Mutating an antibody Fv against ribosomal protein bS16

The target was bS16, a protein of the bacterial small ribosomal subunit. The site ran across a pair of strands, the loop between them and the neighbouring helices, mixing charged and hydrophobic side chains.

Target sequence: MVKIRLRRIGSKGRPFYRVVVAEATSGRNGKFVETIGIYDPVSQPKKLEIKEDRALHWLRQGAEPTETTAYLLNKTGILGTFLEERPTHKKKYGFLDKRTPATAAATTEAPAEAEAEG

Starting Fv: VH: EVQLVESGGGVVQPGGSLRLSCAASGFTISKSRMHWVRQAPGKGLEWVSVISKWFGLTYYADSVKGRFSISRDDSKNSLYLQMNSLRTEDTALYYCAKSRLGGFLDGPLNFFAMHVWGQGTTVTVSS VL: QSVLTQPPSASGTPGQRVTISCSGSSSNYGLNGVNWYQQLPGTAPKLLIYSSNNRHSGVPDRFSGSKSGTSASLAISGLQSEDEADYYCAAKGLYMKQVFGGGTKLTVL

A model of the two together, with the target as the first chain:
């Protein structure tokens, strides 16, 4: 089982994230299978790019995004593309349908803090 | 201030080649997703190609795949479209365009919205 | 031909509200929504609406967008003579590709 999650990179005070595919049993900075994107939430404008062909490949193989990476995959249109292929999966992403600016911000904040590793 | 200026259009015979250029000013081209879009005379818009900002991934419309190649030169802040094996149906006004940056609360297509366009360069393919 | 379908034309009189529809032939386009562009005669396209319902900077608030299922709509309230133009919807396809609708010629009577 693999997950799509954020991996913090850079030094203290310079938070940057890679969007990575990793085994569910891997530790926070442990082995990962592939880097498929970058996310910098603090730059202006924010930086986000996910390699669509790699993300779709892993989603088709059953990789599970975290709540935060699902949000990012949605922002890039990749998740929408995948869910058209797999309509039965739409239910587990229902939290994205409740999006308002406040709701989306709260969702992003919570998963991002959990993945940033204390 | 942000501006795109296309050049390199002209008249060519079928089977010929042409290279379009797009000079960017007011922003750094490598930090933006860049597109080519064309419009045949009296017809609608047709998306042609894109190059992604961080990984430089390239994608093409099926009608041009294998014949056209998008690229950029960061030192010249310029985008290019190399067009080979040209056909009469490639006759069009070719625009370069820049996608929006940022705006995570703006929904899924924000990153594909082309908010800056050049005025286009004309390509005529005729025998 | 996985295309976005728009009416080829629309018309209205000054002050009227008009809408222009955009329907996807594929369900991929319905989930991601559309962007809307205006093209005045002899000019490059301009972005009006992105991600179905967000106005681009500098676009008058009489332009609005909405989405329902696999359909999207551009609405123009308080129609003005300068709104006479071609209007295009565009959607994301597979692998960063985009698809434009066929365009709608809006005539202001």
């Amino acid at each position: 089982m693999v997950k799509i999650r954020l991996r913090r990179i850079g030094s203290k005070g310079r938070p940057f994230y890679r969007v990575v595919v990793a085994e569910a049993t891997s530790g926070r900075n442990g082995k990962f299978v592939e880097t498929i994107g970058i996310y910098d939430p603090v730059s202006q404008p924010k930086k986000l790019e996910i390699k669509e062909d790699r993300a779709l490949h892993w989603l088709r193989q059953g990789a599970e995004p975290t709540e935060t990476t699902a949000y990012l995959l949605n922002k890039t249109g990749i998740l929408g593309t995948f869910l058209e292929e797999r309509p039965t999966h739409k239910k587990k992403y229902g939290f994205l349908d409740k999006r308002t600016p406040a709701t989306a911000a709260a969702t992003t904040e919570a998963p991002a803090e959990a993945e940033a590793e204390g | 201030e942000v501006q795109l200026v296309e050049s390199g259009g002209g008249v060519v015979q079928p089977g010929g080649s042409l290279r379009l250029s797009c000079a960017a000013s007011g922003f750094t081209i490598s930090k933006s997703r860049m597109h080519w879009v064309r419009q045949a005379p009296g017809k609608g818009l047709e998306w042609v190609s894109v190059i992604s900002k961080w990984f430089g991934l390239t994608y093409y419309a099926d009608s041009v795949k294998g014949r056209f190649s998008i690229s950029r030169d960061d030192s010249k802040n310029s985008l290019y479209l190399q067009m080979n094996s040209l056909r009469t149906e490639d006759t069009a006004l070719y625009y370069c365009a820049k996608s929006r940056l940022g705006g995570f609360l703006d929904g899924p297509l924000n990153f594909f919205a082309m908010h800056v366009w050049g005025q286009g360069t004309t390509v005529t393919v005729s025998s | 031909q996985s295309v976005l379908t728009q009416p080829p034309s629309a018309s209205g009189t000054p002050g009227q509200r008009v809408t222009i529809s955009c329907s996807g032939s594929s369900s991929n386009y319905g989930l991601n929504g559309v962007n809307w562009y205006q093209q005045l005669p002899g000019t490059a396209p301009k972005l009006l609406i992105y991600s179905s319902n967000n106005r681009h900077s500098g676009v008058p608030d009489r332009f609005s967008g909405s989405k329902s299922g696999t359909s999207a709509s551009l609405a123009i309230s308080g129609l003005q003579s300068e709104d006479e133009a071609d209007y295009y919807c565009a959607a994301k396809g597979l692998y960063m590709k985009q698809v434009f609708g066929g365009g709608t010629k809006l005539t202001v009577l």

Residues are numbered sequentially along each chain, and those marked VH or VL belong to the binder. All structures and changes in binding were computed from predicted interfaces, and none was measured.

The first candidate carried VH F112M, at a CDR-H3 phenylalanine that only grazed target Thr76. Computed binding went down, and the starting design remained the current lead. The variant could not be placed reliably on the target. So light a contact does not explain the loss, though the ring may have supported the loop.

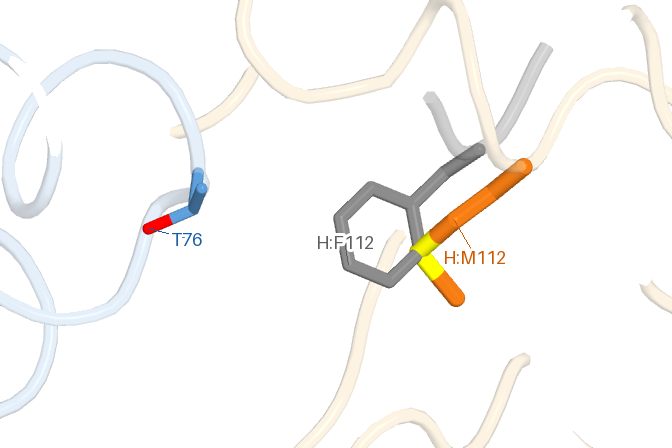
VH F112M beside target Thr76, with the old side chain in gray, the new one in orange and the target in blue. In every panel, a dashed line is a polar contact in that particular model; only those that persist from model to model count as bonds in the text.

The next candidate paired VL G93Y and L94Y in CDR-L3. VL Gly93 had brushed target Glu52, while VL Leu94 lay at the edge of target Glu52, Leu56, Arg60 and Thr81. Computed binding fell. No dependable complex emerged, perhaps because adjacent tyrosines crowded the loop or because it needed the flexibility of glycine.

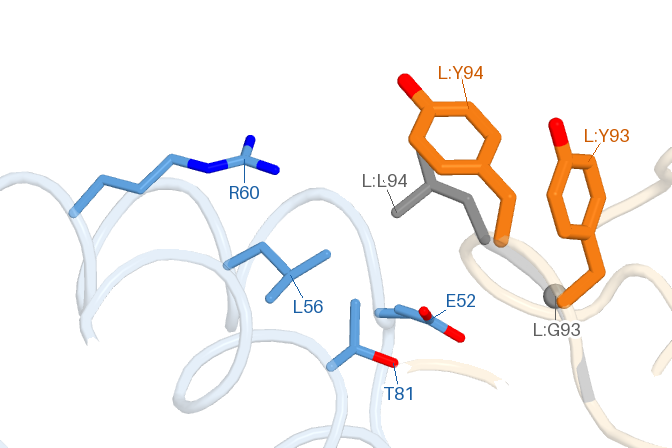
VL G93Y and L94Y overlaid on the earlier pose, near target Glu52, Leu56, Arg60 and Thr81.

VL K92Q replaced a CDR-L3 lysine that formed a salt bridge with target Glu52, lay against target Gly77 and hydrogen-bonded to target Thr81. Computed binding went down sharply, and the binder's position became uncertain. Glutamine can donate hydrogen bonds but has no charge, so the lost salt bridge was a likely cause.

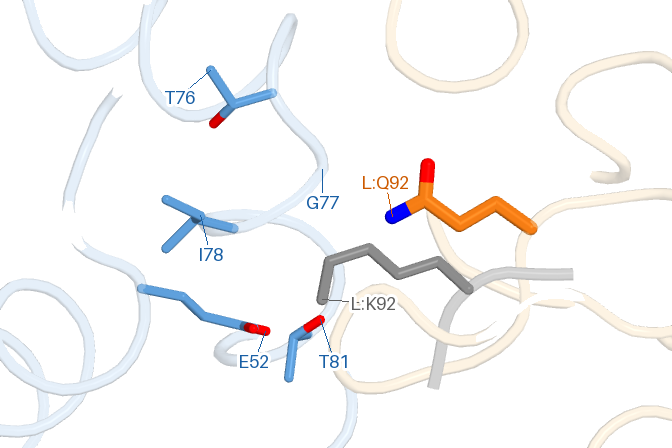
VL K92Q among target Glu52, Gly77 and Thr81.

In CDR-H3, VH L101M changed a leucine that rested on target Pro45. Computed binding stayed about level, and the mutation was not kept. Methionine retained that contact and also reached target Glu117. The two similarly sized hydrophobic side chains seemed interchangeable here, with the extra reach adding little.

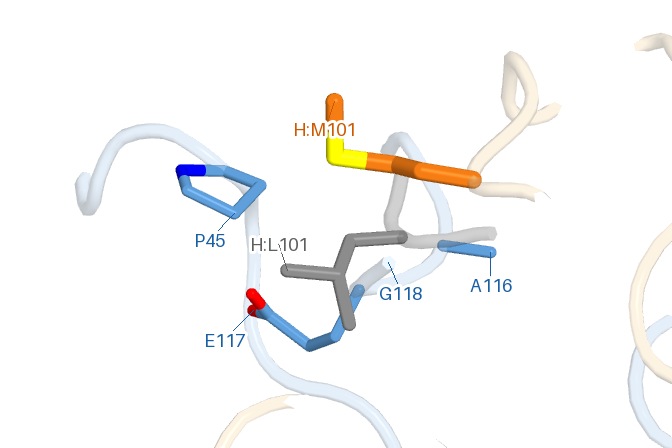
VH L101M with target Pro45 and Glu117.

VL K92S put serine in place of the lysine paired with target Glu52. The result was a large drop in computed binding, with no trustworthy placement of the Fv. Neither a long nor a short neutral polar residue had substituted for lysine, which suggested a need for positive charge within reach of the glutamate.

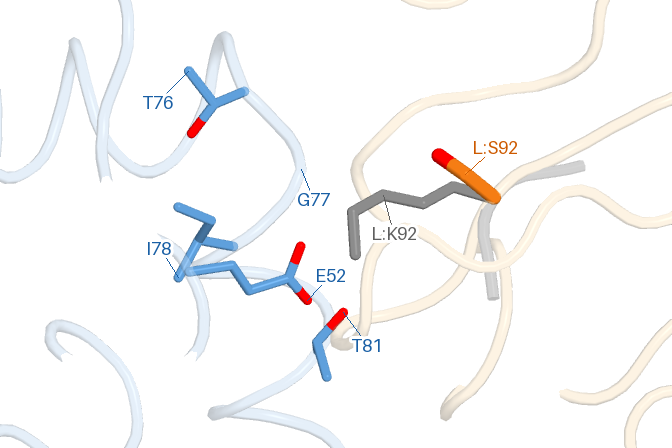
VL K92S overlaid on the earlier pose, near target Glu52, Gly77 and Thr81.

Another candidate combined VH K53W, VH D106E and VL Y95N. VH Lys53 had only skimmed target Glu49, as VH Asp106 had target Lys75. VL Tyr95 had lain against target Glu52, Asp53 and Leu56, its backbone hydrogen-bonded to that glutamate. Computed binding went up, and this became the current lead.

In a shifted pose, VH Trp53 covered target Ile38 and Lys47 and made a backbone hydrogen bond to target Glu49. VL Asn95 kept the bond to target Glu52 and added one to the backbone of target Asp53, while VH Glu106 had no lasting contact. VH Trp54 traded packing on target Lys47 and Glu49 for target Phe16, VH Leu101 moved from target Pro45 to Lys47, and VL Leu94 settled against target Glu52. The new indole plausibly helped by burying nonpolar surface, but no mutation was tested alone.

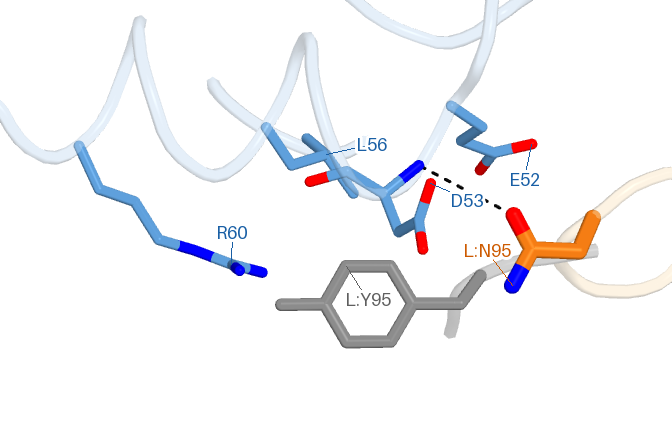
VL Y95N with target Glu52, Asp53, Leu56 and Arg60.

VH S52G removed a CDR-H2 hydroxyl that hydrogen-bonded to target Glu49. Computed binding fell far below that of the current lead, and the complex was no longer predicted with confidence. Glycine cannot make that side-chain bond and may also have loosened the loop carrying the neighbouring aromatic residues.

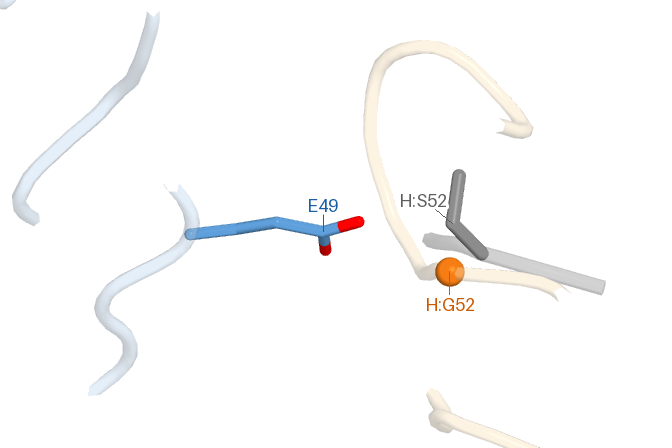
VH S52G beside target Glu49.

VH F55Y added a hydroxyl to a ring that contacted target Ile36, Gly37, Ile38, Glu49 and Lys51, at a position whose backbone also bonded to that glutamate. Computed binding went down steeply. No reliable pose was found, so the cause was unclear, but the closely fitted ring may have had no room or partner for a polar tip.

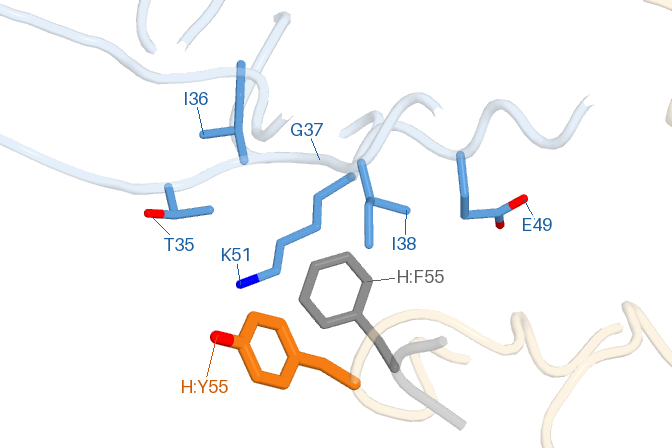
VH F55Y among target Ile36, Gly37, Ile38, Glu49 and Lys51.

Next door, VH W54Y replaced a tryptophan that lay on target Phe16 and Ile38 and bonded through its backbone to target Glu49. Computed binding rose, and the mutation joined the current lead. Tyrosine made the same contacts in a shifted pose, so these did not explain the gain. A smaller ring may have fitted more easily beside VH Trp53.

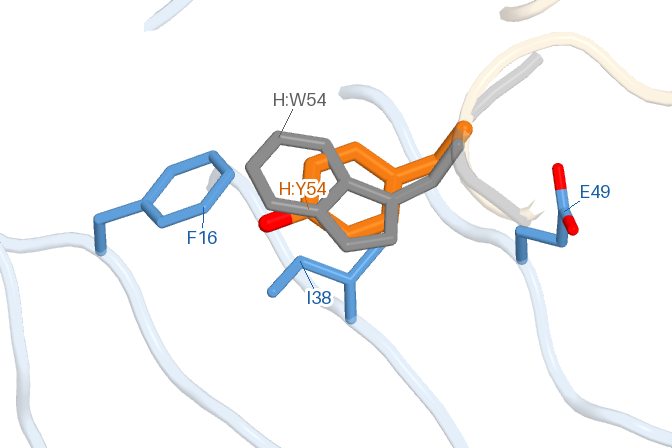
VH W54Y with target Phe16, Ile38 and Glu49.

In CDR-L1, VL N32V changed an asparagine that by then only brushed target Gly77. Computed binding was essentially unchanged, and asparagine stayed. Valine touched the glycine just as lightly. As the pose moved, VH Leu101 gained a backbone bond to target Leu48, while VH Phe104 left target Leu48, Leu72 and Lys75 for target Glu109. These changes may have cancelled out.

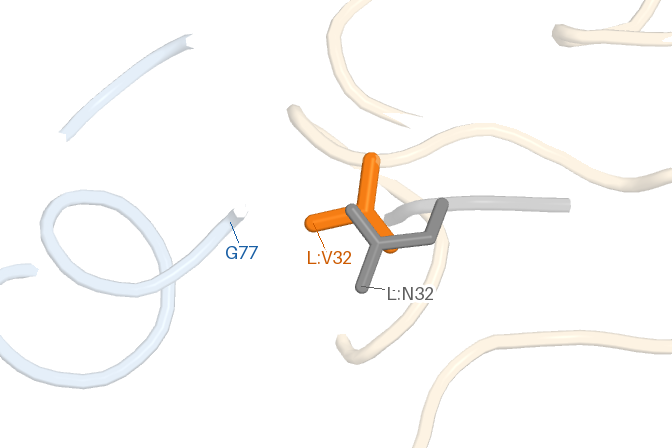
VL N32V beside target Gly77.

VH L109W and VL L94F came together. VH Leu109 had no consistent contact with the target, and VL Leu94 had only glancing ones with target Glu52 and Thr81. Computed binding went up, and both mutations were carried forward.

VH Trp109 lay against target Lys46, Leu48 and Lys75, and VL Phe94 against target Glu52, Asp53 and Leu56. Leucines and the carbon stems of charged residues make good surfaces for aromatic rings, so either mutation could have helped. The pose also shifted, giving VH Arg100 a salt bridge to target Glu115 and pairing the backbones of VH Leu101 and Gly103 with those of target Leu48 and Lys46. VH Leu57 lost contact with target Lys51, and VH Phe104 with target Lys46 and Leu48. Since a ring was accepted at VL position 94, the earlier double tyrosine may have suffered from the hydroxyl, the change at VL Gly93 or its different surroundings.

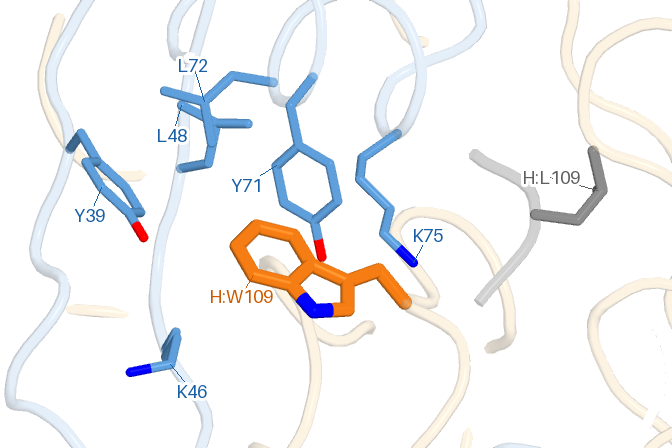
VH L109W near target Lys46, Leu48 and Lys75, with the old binder overlaid on the new pose.

The following candidate carried VH F55N and F104P. VH Phe55 had contacted target Gly37, Glu49 and Lys51, and VH Phe104 had rested on target Gln44, Pro45 and Ala110. Computed binding dropped heavily, leaving no convincing pose. Losing both rings probably removed much packing, and proline may have bent CDR-H3, but the effects could not be separated.

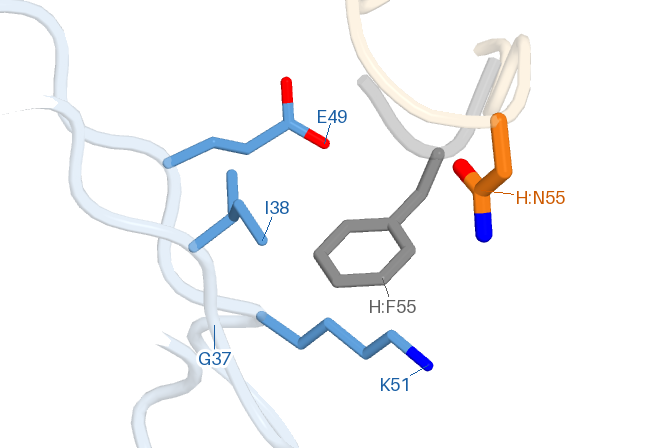
VH F55N overlaid on the earlier pose, near target Gly37, Ile38, Glu49 and Lys51.

VH R100P and F111W altered the arginine paired with target Glu115 and a phenylalanine seated on target Leu48, Lys75 and Thr76. Computed binding went down. Tryptophan kept that packing and added a hydrogen bond to the backbone of target Lys75, but proline made no stable contact, and VH Phe104 lost target Pro45 as the pose shifted. The missing salt bridge or a constrained backbone may have outweighed the new bond.

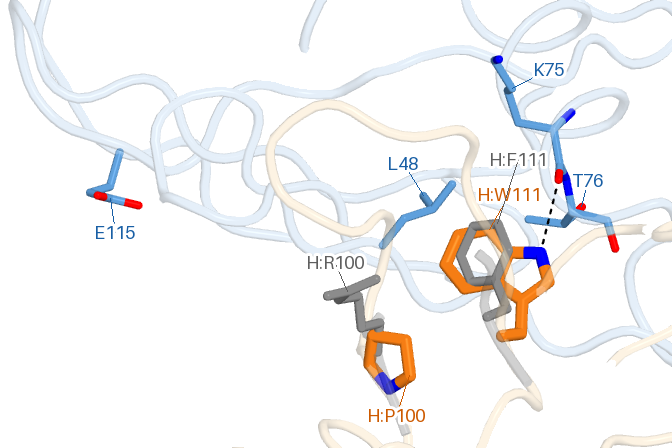
VH R100P and F111W with target Leu48, Lys75, Thr76 and Glu115.

VH G103A was combined with the reversion VH W109L. The glycine had shared a backbone hydrogen bond with target Lys46, and the tryptophan had spanned target Lys46, Leu48 and Lys75. Computed binding declined. Alanine preserved the bond, but leucine reached only target Lys75, and VL Leu31 lost contact with target Thr81. Reduced packing at VH position 109 was a likely reason, although a cost from alanine could not be excluded.

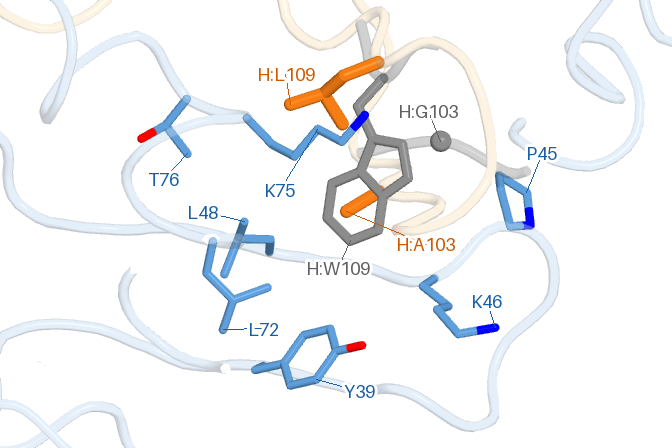
VH G103A and W109L with target Lys46, Leu48 and Lys75.

The best design overall carried VH K53W, W54Y, D106E and L109W with VL L94F and Y95N. Its computed binding was far above that of the start, and its interface was predicted with confidence.

Final Fv: VH: EVQLVESGGGVVQPGGSLRLSCAASGFTISKSRMHWVRQAPGKGLEWVSVISWYFGLTYYADSVKGRFSISRDDSKNSLYLQMNSLRTEDTALYYCAKSRLGGFLEGPWNFFAMHVWGQGTTVTVSS VL: QSVLTQPPSASGTPGQRVTISCSGSSSNYGLNGVNWYQQLPGTAPKLLIYSSNNRHSGVPDRFSGSKSGTSASLAISGLQSEDEADYYCAAKGFNMKQVFGGGTKLTVL

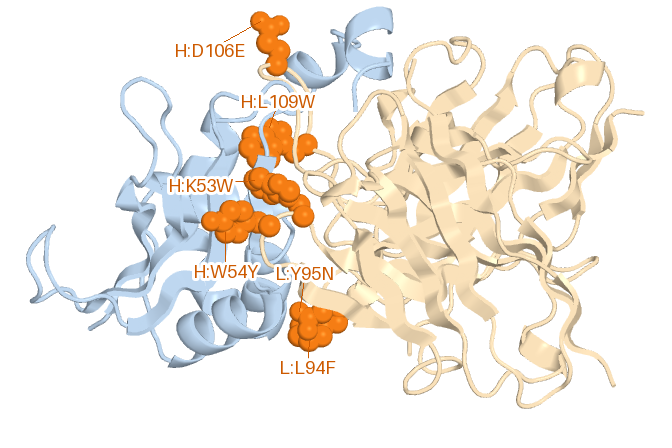
The whole final complex, with the target in pale blue, the binder in pale orange and the mutated side chains as orange spheres.

The predictions favored polar anchors on two target glutamates: a hydroxyl at VH Ser52 for target Glu49, and a positive charge at VL Lys92 for target Glu52, each supported by backbone hydrogen bonds from the same loop. Around them they favored aromatic packing, with VH Trp53, Tyr54 and Phe55 across target Phe16, Ile38 and the adjacent strand, VH Trp109 and Phe111 over target Leu48 and Lys75, and VL Phe94 by target Leu56. Backbone pairing along CDR-H3 and the salt bridge from VH Arg100 to target Glu115 added to the interface, though several of these preferences rested on combined mutations.

The clearest things to avoid, by prediction, were a neutral residue at VL position 92, glycine at VH position 52 and tyrosine at VH position 55. Methionine at VH position 112 also lowered computed binding, as did the paired mutations that put proline into CDR-H3 or replaced VL Gly93 or VH Gly103.